# Interface mutations in a minibinder against a tRNA-binding domain

The target was a tRNA-binding domain-containing protein from Actinomycetota.

Target sequence: MEPAQAIQELDLVIGRVTSVAVHPGARGPSALLSLDLGGRGSREAPLPIAPDEAEKLVGSQVVCALGKEDAVVLAVHPHDAGLVLIRPDQEVEDGSPIA

Starting binder sequence: SNLPPIWLIIDYPNEDGEPKTIRMRASKLKEMLEEKMREGKVEVKIVGDDPDGQLVALIIRLPLRDEDTGEEEEPDVVITYIVYKN

The predicted pose of the binder on its target:
Amino acid sequence: MEPAQAIQELDLVIGRVTSVAVHPGARGPSALLSLDLGGRGSREAPLPIAPDEAEKLVGSQVVCALGKEDAVVLAVHPHDAGLVLIRPDQEVEDGSPIA
Amino acid sequence: SNLPPIWLIIDYPNEDGEPKTIRMRASKLKEMLEEKMREGKVEVKIVGDDPDGQLVALIIRLPLRDEDTGEEEEPDVVITYIVYKN
Repeated sequence: MEPAQAIQELDLVIGRVTSVAVHPGARGPSALLSLDLGGRGSREAPLPIAPDEAEKLVGSQVVCALGKEDAVVLAVHPHDAGLVLIRPDQEVEDGSPIA
Repeated sequence: SNLPPIWLIIDYPNEDGEPKTIRMRASKLKEMLEEKMREGKVEVKIVGDDPDGQLVALIIRLPLRDEDTGEEEEPDVVITYIVYKN
């Protein structure tokens, strides 16, 4: 299966992190983020960072890619640093689509 | 689309440890991601396990350019999801 070929168009929206849960990953620390998408409802998304680090995201807005019933969060991995999330320049309405 | 433009901020230390900020239009990021995915220029890694499957990262190297200053970085953009077992 080629995951990139399964996605013909990205459904990108701005979501707000409302809470964090532990996601036990065998190959490293992982968190499950709860995301408020406004009129699009709420979703959970995994993020491969420590839950304590992910707690710092609560209240902030992030870029999400939506599937049929799931979501993922876009992050950036600088060469010598951990994951850094992408955020809107100014706060927007939760669930705002990226067109 | 006639939706208002969303601008994105990405803050991270560069290779020299200096703080860097990349500001770009969200539509540009989406366009570049879709192009890379359509071309199959995506690296796939298993980054963990989930009770229902495997935690997988899609890694896409993108040239991110600050639209105000022209400074350019090429980090990995990471999309993480669960691949469920059959």

All structures and binding effects described here were predicted by computation, and none was measured experimentally.

## The binder's helix, N-terminal loop and contacts around target H23

The first mutant, L33->E/L55->Y, was compared with the starting design, which served as the initial reference. Binder L33, in the helix, had rested on target L10 and L74, and binder L55, in the fourth strand, on target P46. Computed binding went down sharply. E33 lay against target I7, Y55 hydrogen-bonded to target H23, and binder K30 lost its hold on target I98. A carboxylate among hydrophobic side chains was probably costly, although the tyrosine may also have contributed.

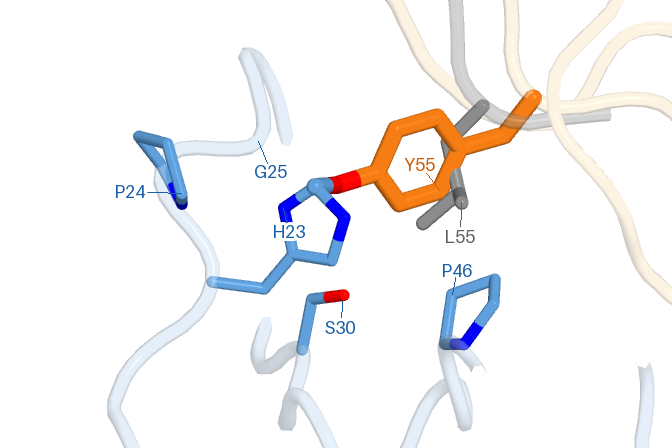
Binder L55->Y, with the old side chain in gray, the new one in orange, and target H23, P24, G25, S30 and P46 in blue. Here and below, any dashes link polar atoms that lie close in one sampled model; the text goes by what most predictions agree on, which may be fewer bonds.

L3->E altered a leucine in the binder's N-terminal loop that only grazed target P97. The mutant ranked level with the reference. The glutamate found no lasting partner, suggesting that this position contributed little.

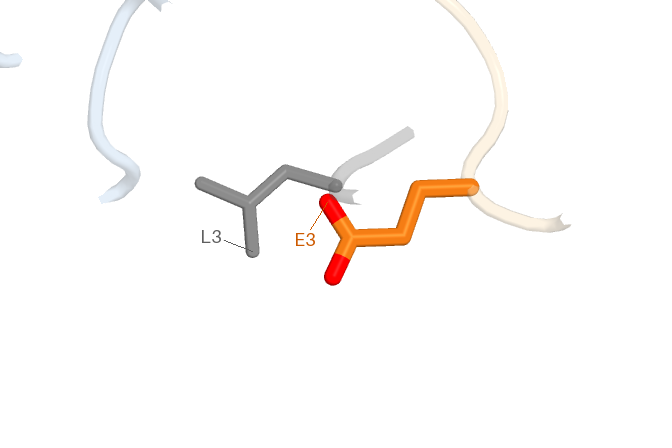
Binder L3->E, with the old binder laid onto the new pose and no target residue near enough to draw.

K30->H replaced a helix lysine that lay against target L12 and I98 and hydrogen-bonded to the backbone of target L10 and I98. Computed binding was essentially unchanged. Histidine kept the bond to L10 and touched target L12 and A99, apparently an adequate substitute.

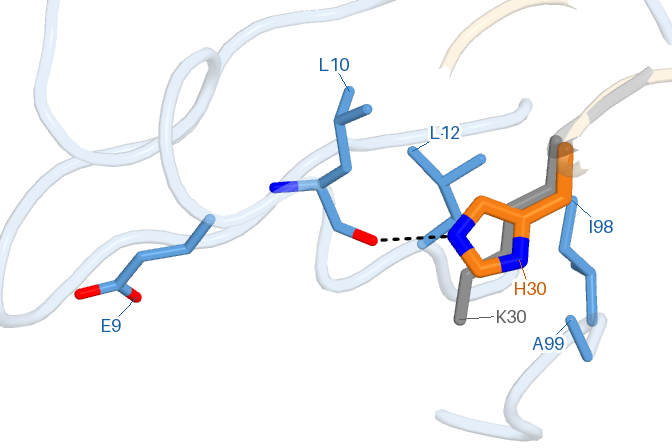
Binder K30->H among target E9, L10, L12, I98 and A99.

G53->F added a side chain in the fourth strand, where glycine had made no steady contact with the target. This mutant scored above the reference and replaced it. The phenyl ring settled against target H23, probably helping by covering surface that glycine could not reach. Elsewhere, binder I79 and Y81 gained contact with target I7.

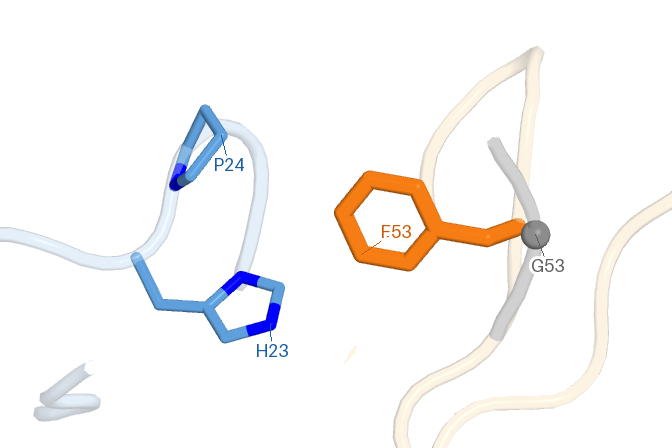
Binder G53->F beside target H23 and P24.

D50->E/I79->M changed a third-strand aspartate that brushed target G25 and a fifth-strand isoleucine that met target I7, V72 and L74. Computed binding went up, and both mutations joined F53 in the reference. E50 lay along target A26 and R27 and hydrogen-bonded to the backbone of target R27 and G28, while M79 retained V72 and L74. Either the longer reach of glutamate or the flexibility of methionine could have been responsible.

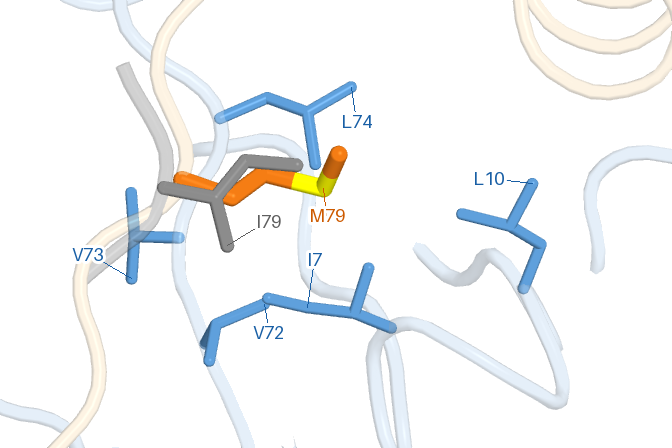
Binder I79->M near target I7, L10, V72 and L74.

In A26->S/L55->S, serines replaced a helix alanine touching target I98 and a leucine that now rested on target S30 and P48. The mutant ranked lower. S26 still met I98, but S55 had no stable contact, and binder V47 parted from target P48. Loss of hydrophobic cover over that proline was a plausible cause, though neither mutation was tested alone.

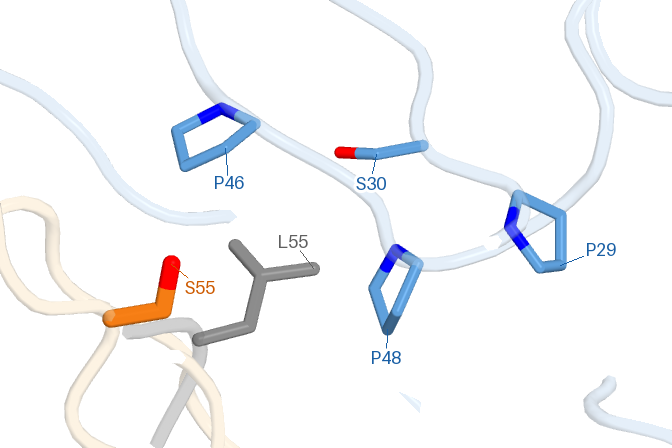
Binder L55->S near target P29, S30, P46 and P48.

## The first strand, the helix and the interface rim

I9->A/A26->W altered the same alanine beside target I98, together with binder I9, which paired through its backbone with target R87 and leaned on R87 and D89. The result scored far below the reference. Both new residues kept their predecessors' partners, but binder K30 lost its hydrogen bond to target I98, and binder R23 came close to the similarly charged target R87. The tryptophan may have been too bulky for its site, or the alanine may have weakened the strand.

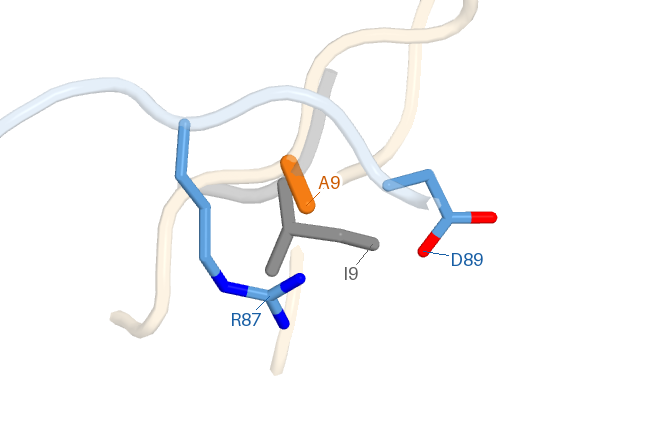
Binder I9->A opposite target R87 and D89.

V42->I enlarged a binder loop residue that had no regular partner on the target. The ranking hardly moved. Isoleucine also stayed clear of the target, so its extra carbon presumably had nothing to offer the interface.

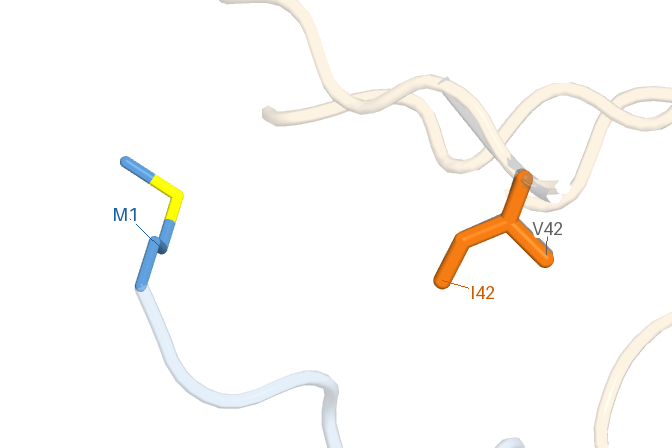
Binder V42->I, shown with target M1.

I9->W placed a large aromatic group where isoleucine had lain across target R87 and D89. Computed binding stayed about the same. Tryptophan preserved the strand pairing and added a hydrogen bond to the D89 backbone, but it no longer packed against R87, and these changes may have offset each other.

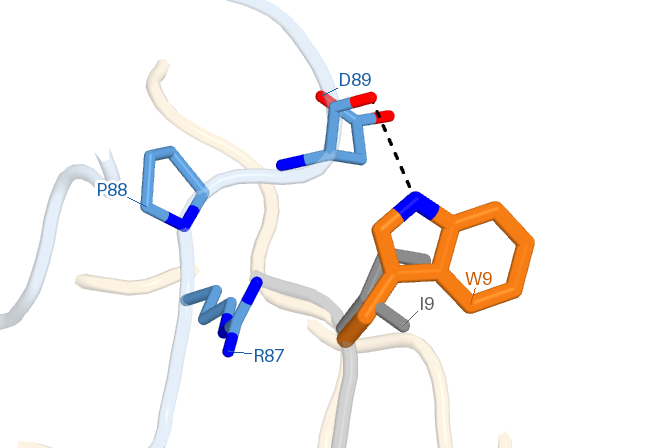
Binder I9->W beside target R87, P88 and D89.

With I9->E, the same contact with target R87 and D89 received a negative charge. The mutant ranked alongside the reference. Glutamate kept the pairing and formed a salt bridge with R87, whose benefit may have been cancelled by the cost of shedding water or by the nearby acidic D89.

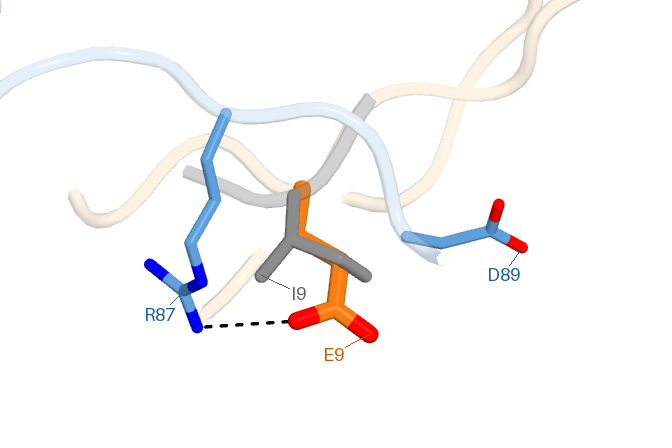
Binder I9->E facing target R87 and D89.

I9->N exchanged that isoleucine beside target R87 and D89 for a small, neutral amide. It scored neither clearly above nor below the reference. The backbone pairing survived, although binder D11 lost its salt bridge with R87. Such tolerance suggested that position 9 worked mainly through its backbone, making A26->W the likelier, though unproven, cause of the drop with I9->A/A26->W.

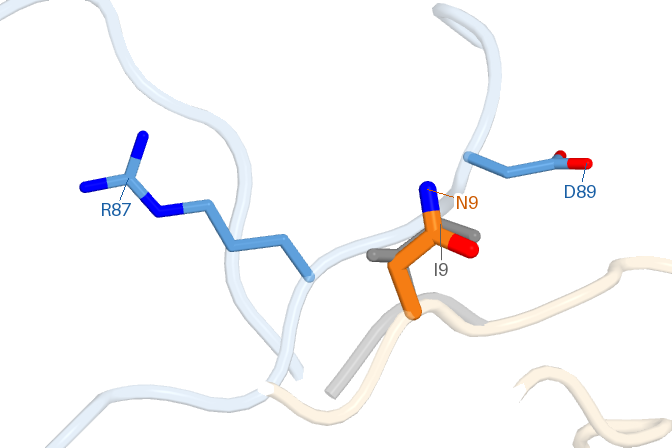
Binder I9->N next to target R87 and D89.

L33->F/F53->Y enlarged the helix leucine touching target L10 and added a hydroxyl to the ring lying on target H23 and A26. The pair ranked far worse. F33 reached target L10 and L74, Y53 kept only H23, and binder K30 lost its bond to target I98. A bulkier residue may have displaced the helix, or the hydroxyl may have suited the target loop poorly; the contacts did not settle which.

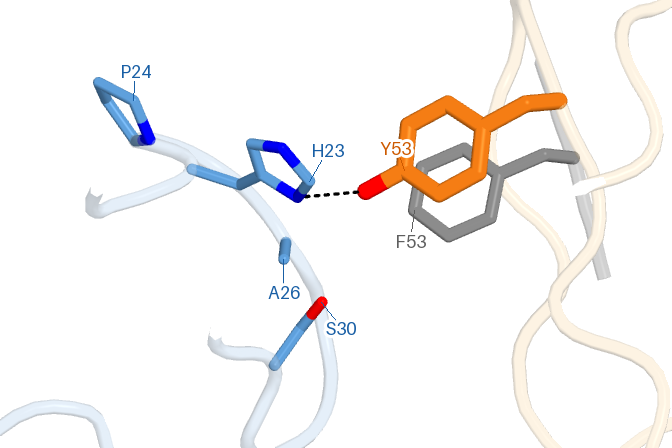
Binder F53->Y near target H23, P24, A26 and S30.

V42->S made the loop valine, which stood apart from the target, small and polar. Computed binding held steady. Serine made no lasting contact either, consistent with a position outside the working interface.

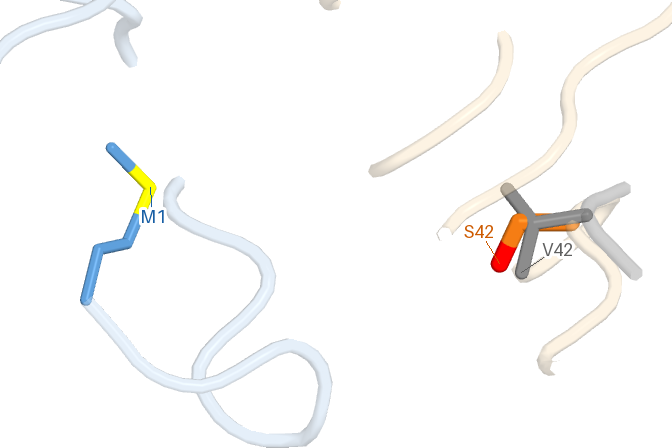
Binder V42->S, shown with target M1.

L8->Y replaced a first-strand leucine seated against target V63 and I86. Computed binding went down by a large margin. Tyrosine kept those partners and also touched target I14, R87, P88 and I98, while binder I6 lost contact with I14. The wider contact probably reflected crowding, with a large, polar-tipped ring pressed into a hydrophobic site that fitted leucine.

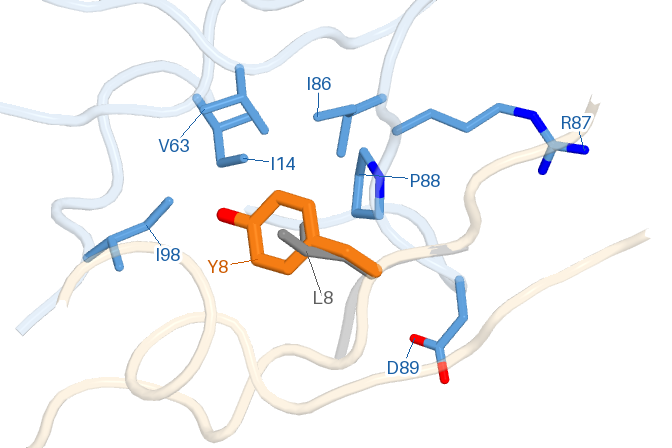
Binder L8->Y among target I14, V63, I86, R87, P88 and I98.

## The two strand pairings and the target's H23–G28 loop

E50->Q removed the charge from the binder glutamate that lay on target A26 and R27 and bonded to the backbone of R27 and G28. The mutant ranked about equal to the reference. Glutamine only skimmed the loop and lacked those hydrogen bonds, so they appeared dispensable. The earlier gain from D50->E/I79->M may therefore have come from the methionine or from removing the aspartate.

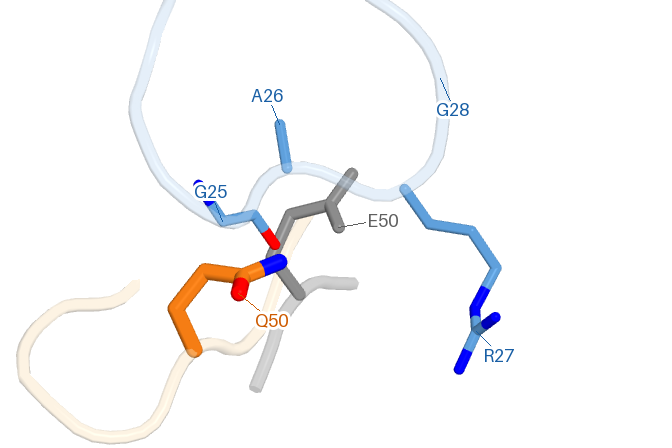
Binder E50->Q along target G25, A26, R27 and G28.

W7->F/M37->I changed a first-strand tryptophan, paired by its backbone with target D89, and a helix methionine touching target I7 and L10. There was no appreciable shift in computed binding. F7 maintained the pairing and rested on D89, while I37 retained L10 alone. The smaller hydrophobic residues seemed to preserve what mattered at these sites.

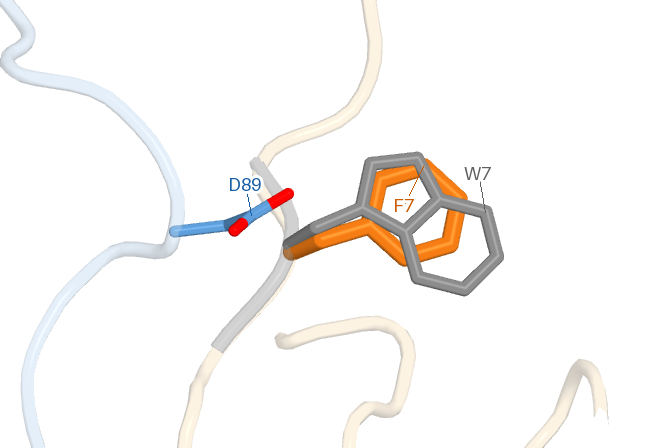
Binder W7->F opposite target D89.

T80->S/I82->K altered fifth-strand residues that lay on target P48 and P46, respectively. This mutant scored below the reference. S80 made only glancing contacts, K82 turned to hydrogen-bond with target H23, and binder V47 came away from P48. The new polar interaction apparently did not repay the reduced packing around the prolines, although the share of each mutation remained unknown.

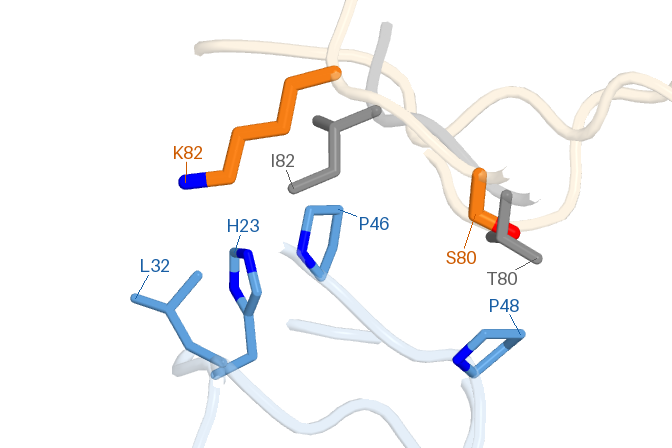
Binder T80->S/I82->K near target H23, L32, P46 and P48.

W7->F/M79->L combined phenylalanine at the position paired with target D89 and leucine in place of the methionine on target V72 and L74. The ranking was much the same. F7 again held the pairing, and L79 met both of the methionine's partners. Unlike the original isoleucine, neither methionine nor leucine branches next to the backbone, which might explain their similar fit.

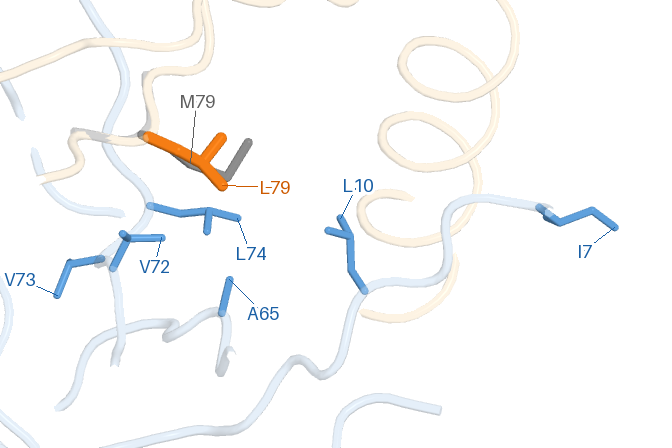
Binder M79->L among target I7, L10, A65, V72 and L74.

P75->L replaced a fifth-strand proline that touched target V76, just before the backbone pairing of binder D76 with target H77. The mutant ranked higher and became the reference. Leucine kept V76 and extended to target P78, while binder Y12 left V76 and binder Y84 lost its contacts with target H23. The longer side chain probably covered the hydrophobic patch better, and removing proline may also have eased the strand's geometry.

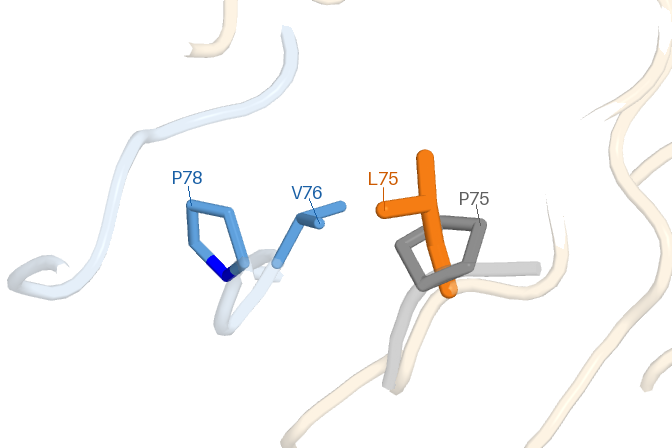
Binder P75->L against target V76 and P78.

## The interface as a whole

The best design carried D50->E/G53->F/P75->L/I79->M. It ranked far better than the starting binder, and its interface was predicted with confidence.

Final binder sequence: SNLPPIWLIIDYPNEDGEPKTIRMRASKLKEMLEEKMREGKVEVKIVGDEPDFQLVALIIRLPLRDEDTGEEEELDVVMTYIVYKN

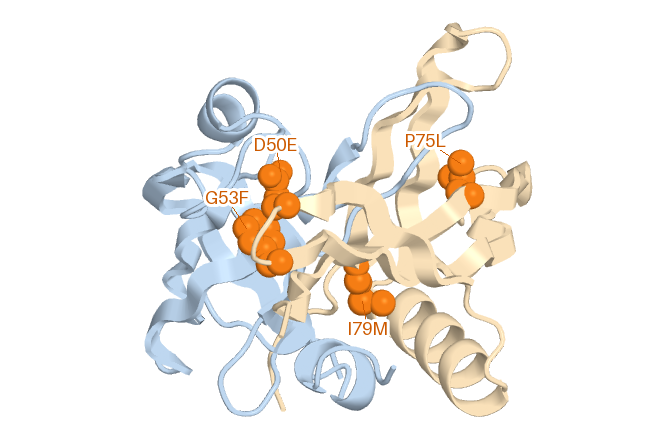
The final complex, with the target in pale blue, the binder in pale orange and the side chains that differ from the start as orange spheres.

The predictions favored a binder that paired with the target backbone along two strands: binder residues 7 and 9 with target D89 and R87, and binder residues 76 and 78 with target H77 and A75. Around these pairings they favored hydrophobic side chains of fitting size. These included leucine at binder position 8 against target V63 and I86, phenylalanine at 53 against target H23, leucine at 75 across target V76 and P78, and methionine or leucine at 79 on target V72 and L74.

Evidence from paired mutations, which was less direct, supported keeping a small residue at binder position 26, leucine at 33, and the packing of binder L55, T80 and I82 around target P46 and P48. Binder positions 3, 9 and 42 tolerated quite different side chains, and positions 7, 30, 37 and 50 each accepted the alternative tried.

The clearest change to avoid was tyrosine at binder position 8. Bulk at 26, charge or bulk at 33, tyrosine at 53 or 55, and polar replacements over target P46 and P48 all occurred in lower-ranked pairs. An added hydrogen bond or salt bridge did not reliably raise computed binding; the predictions instead favored covering more of the target with nonpolar side chains, without crowding sites that were already filled.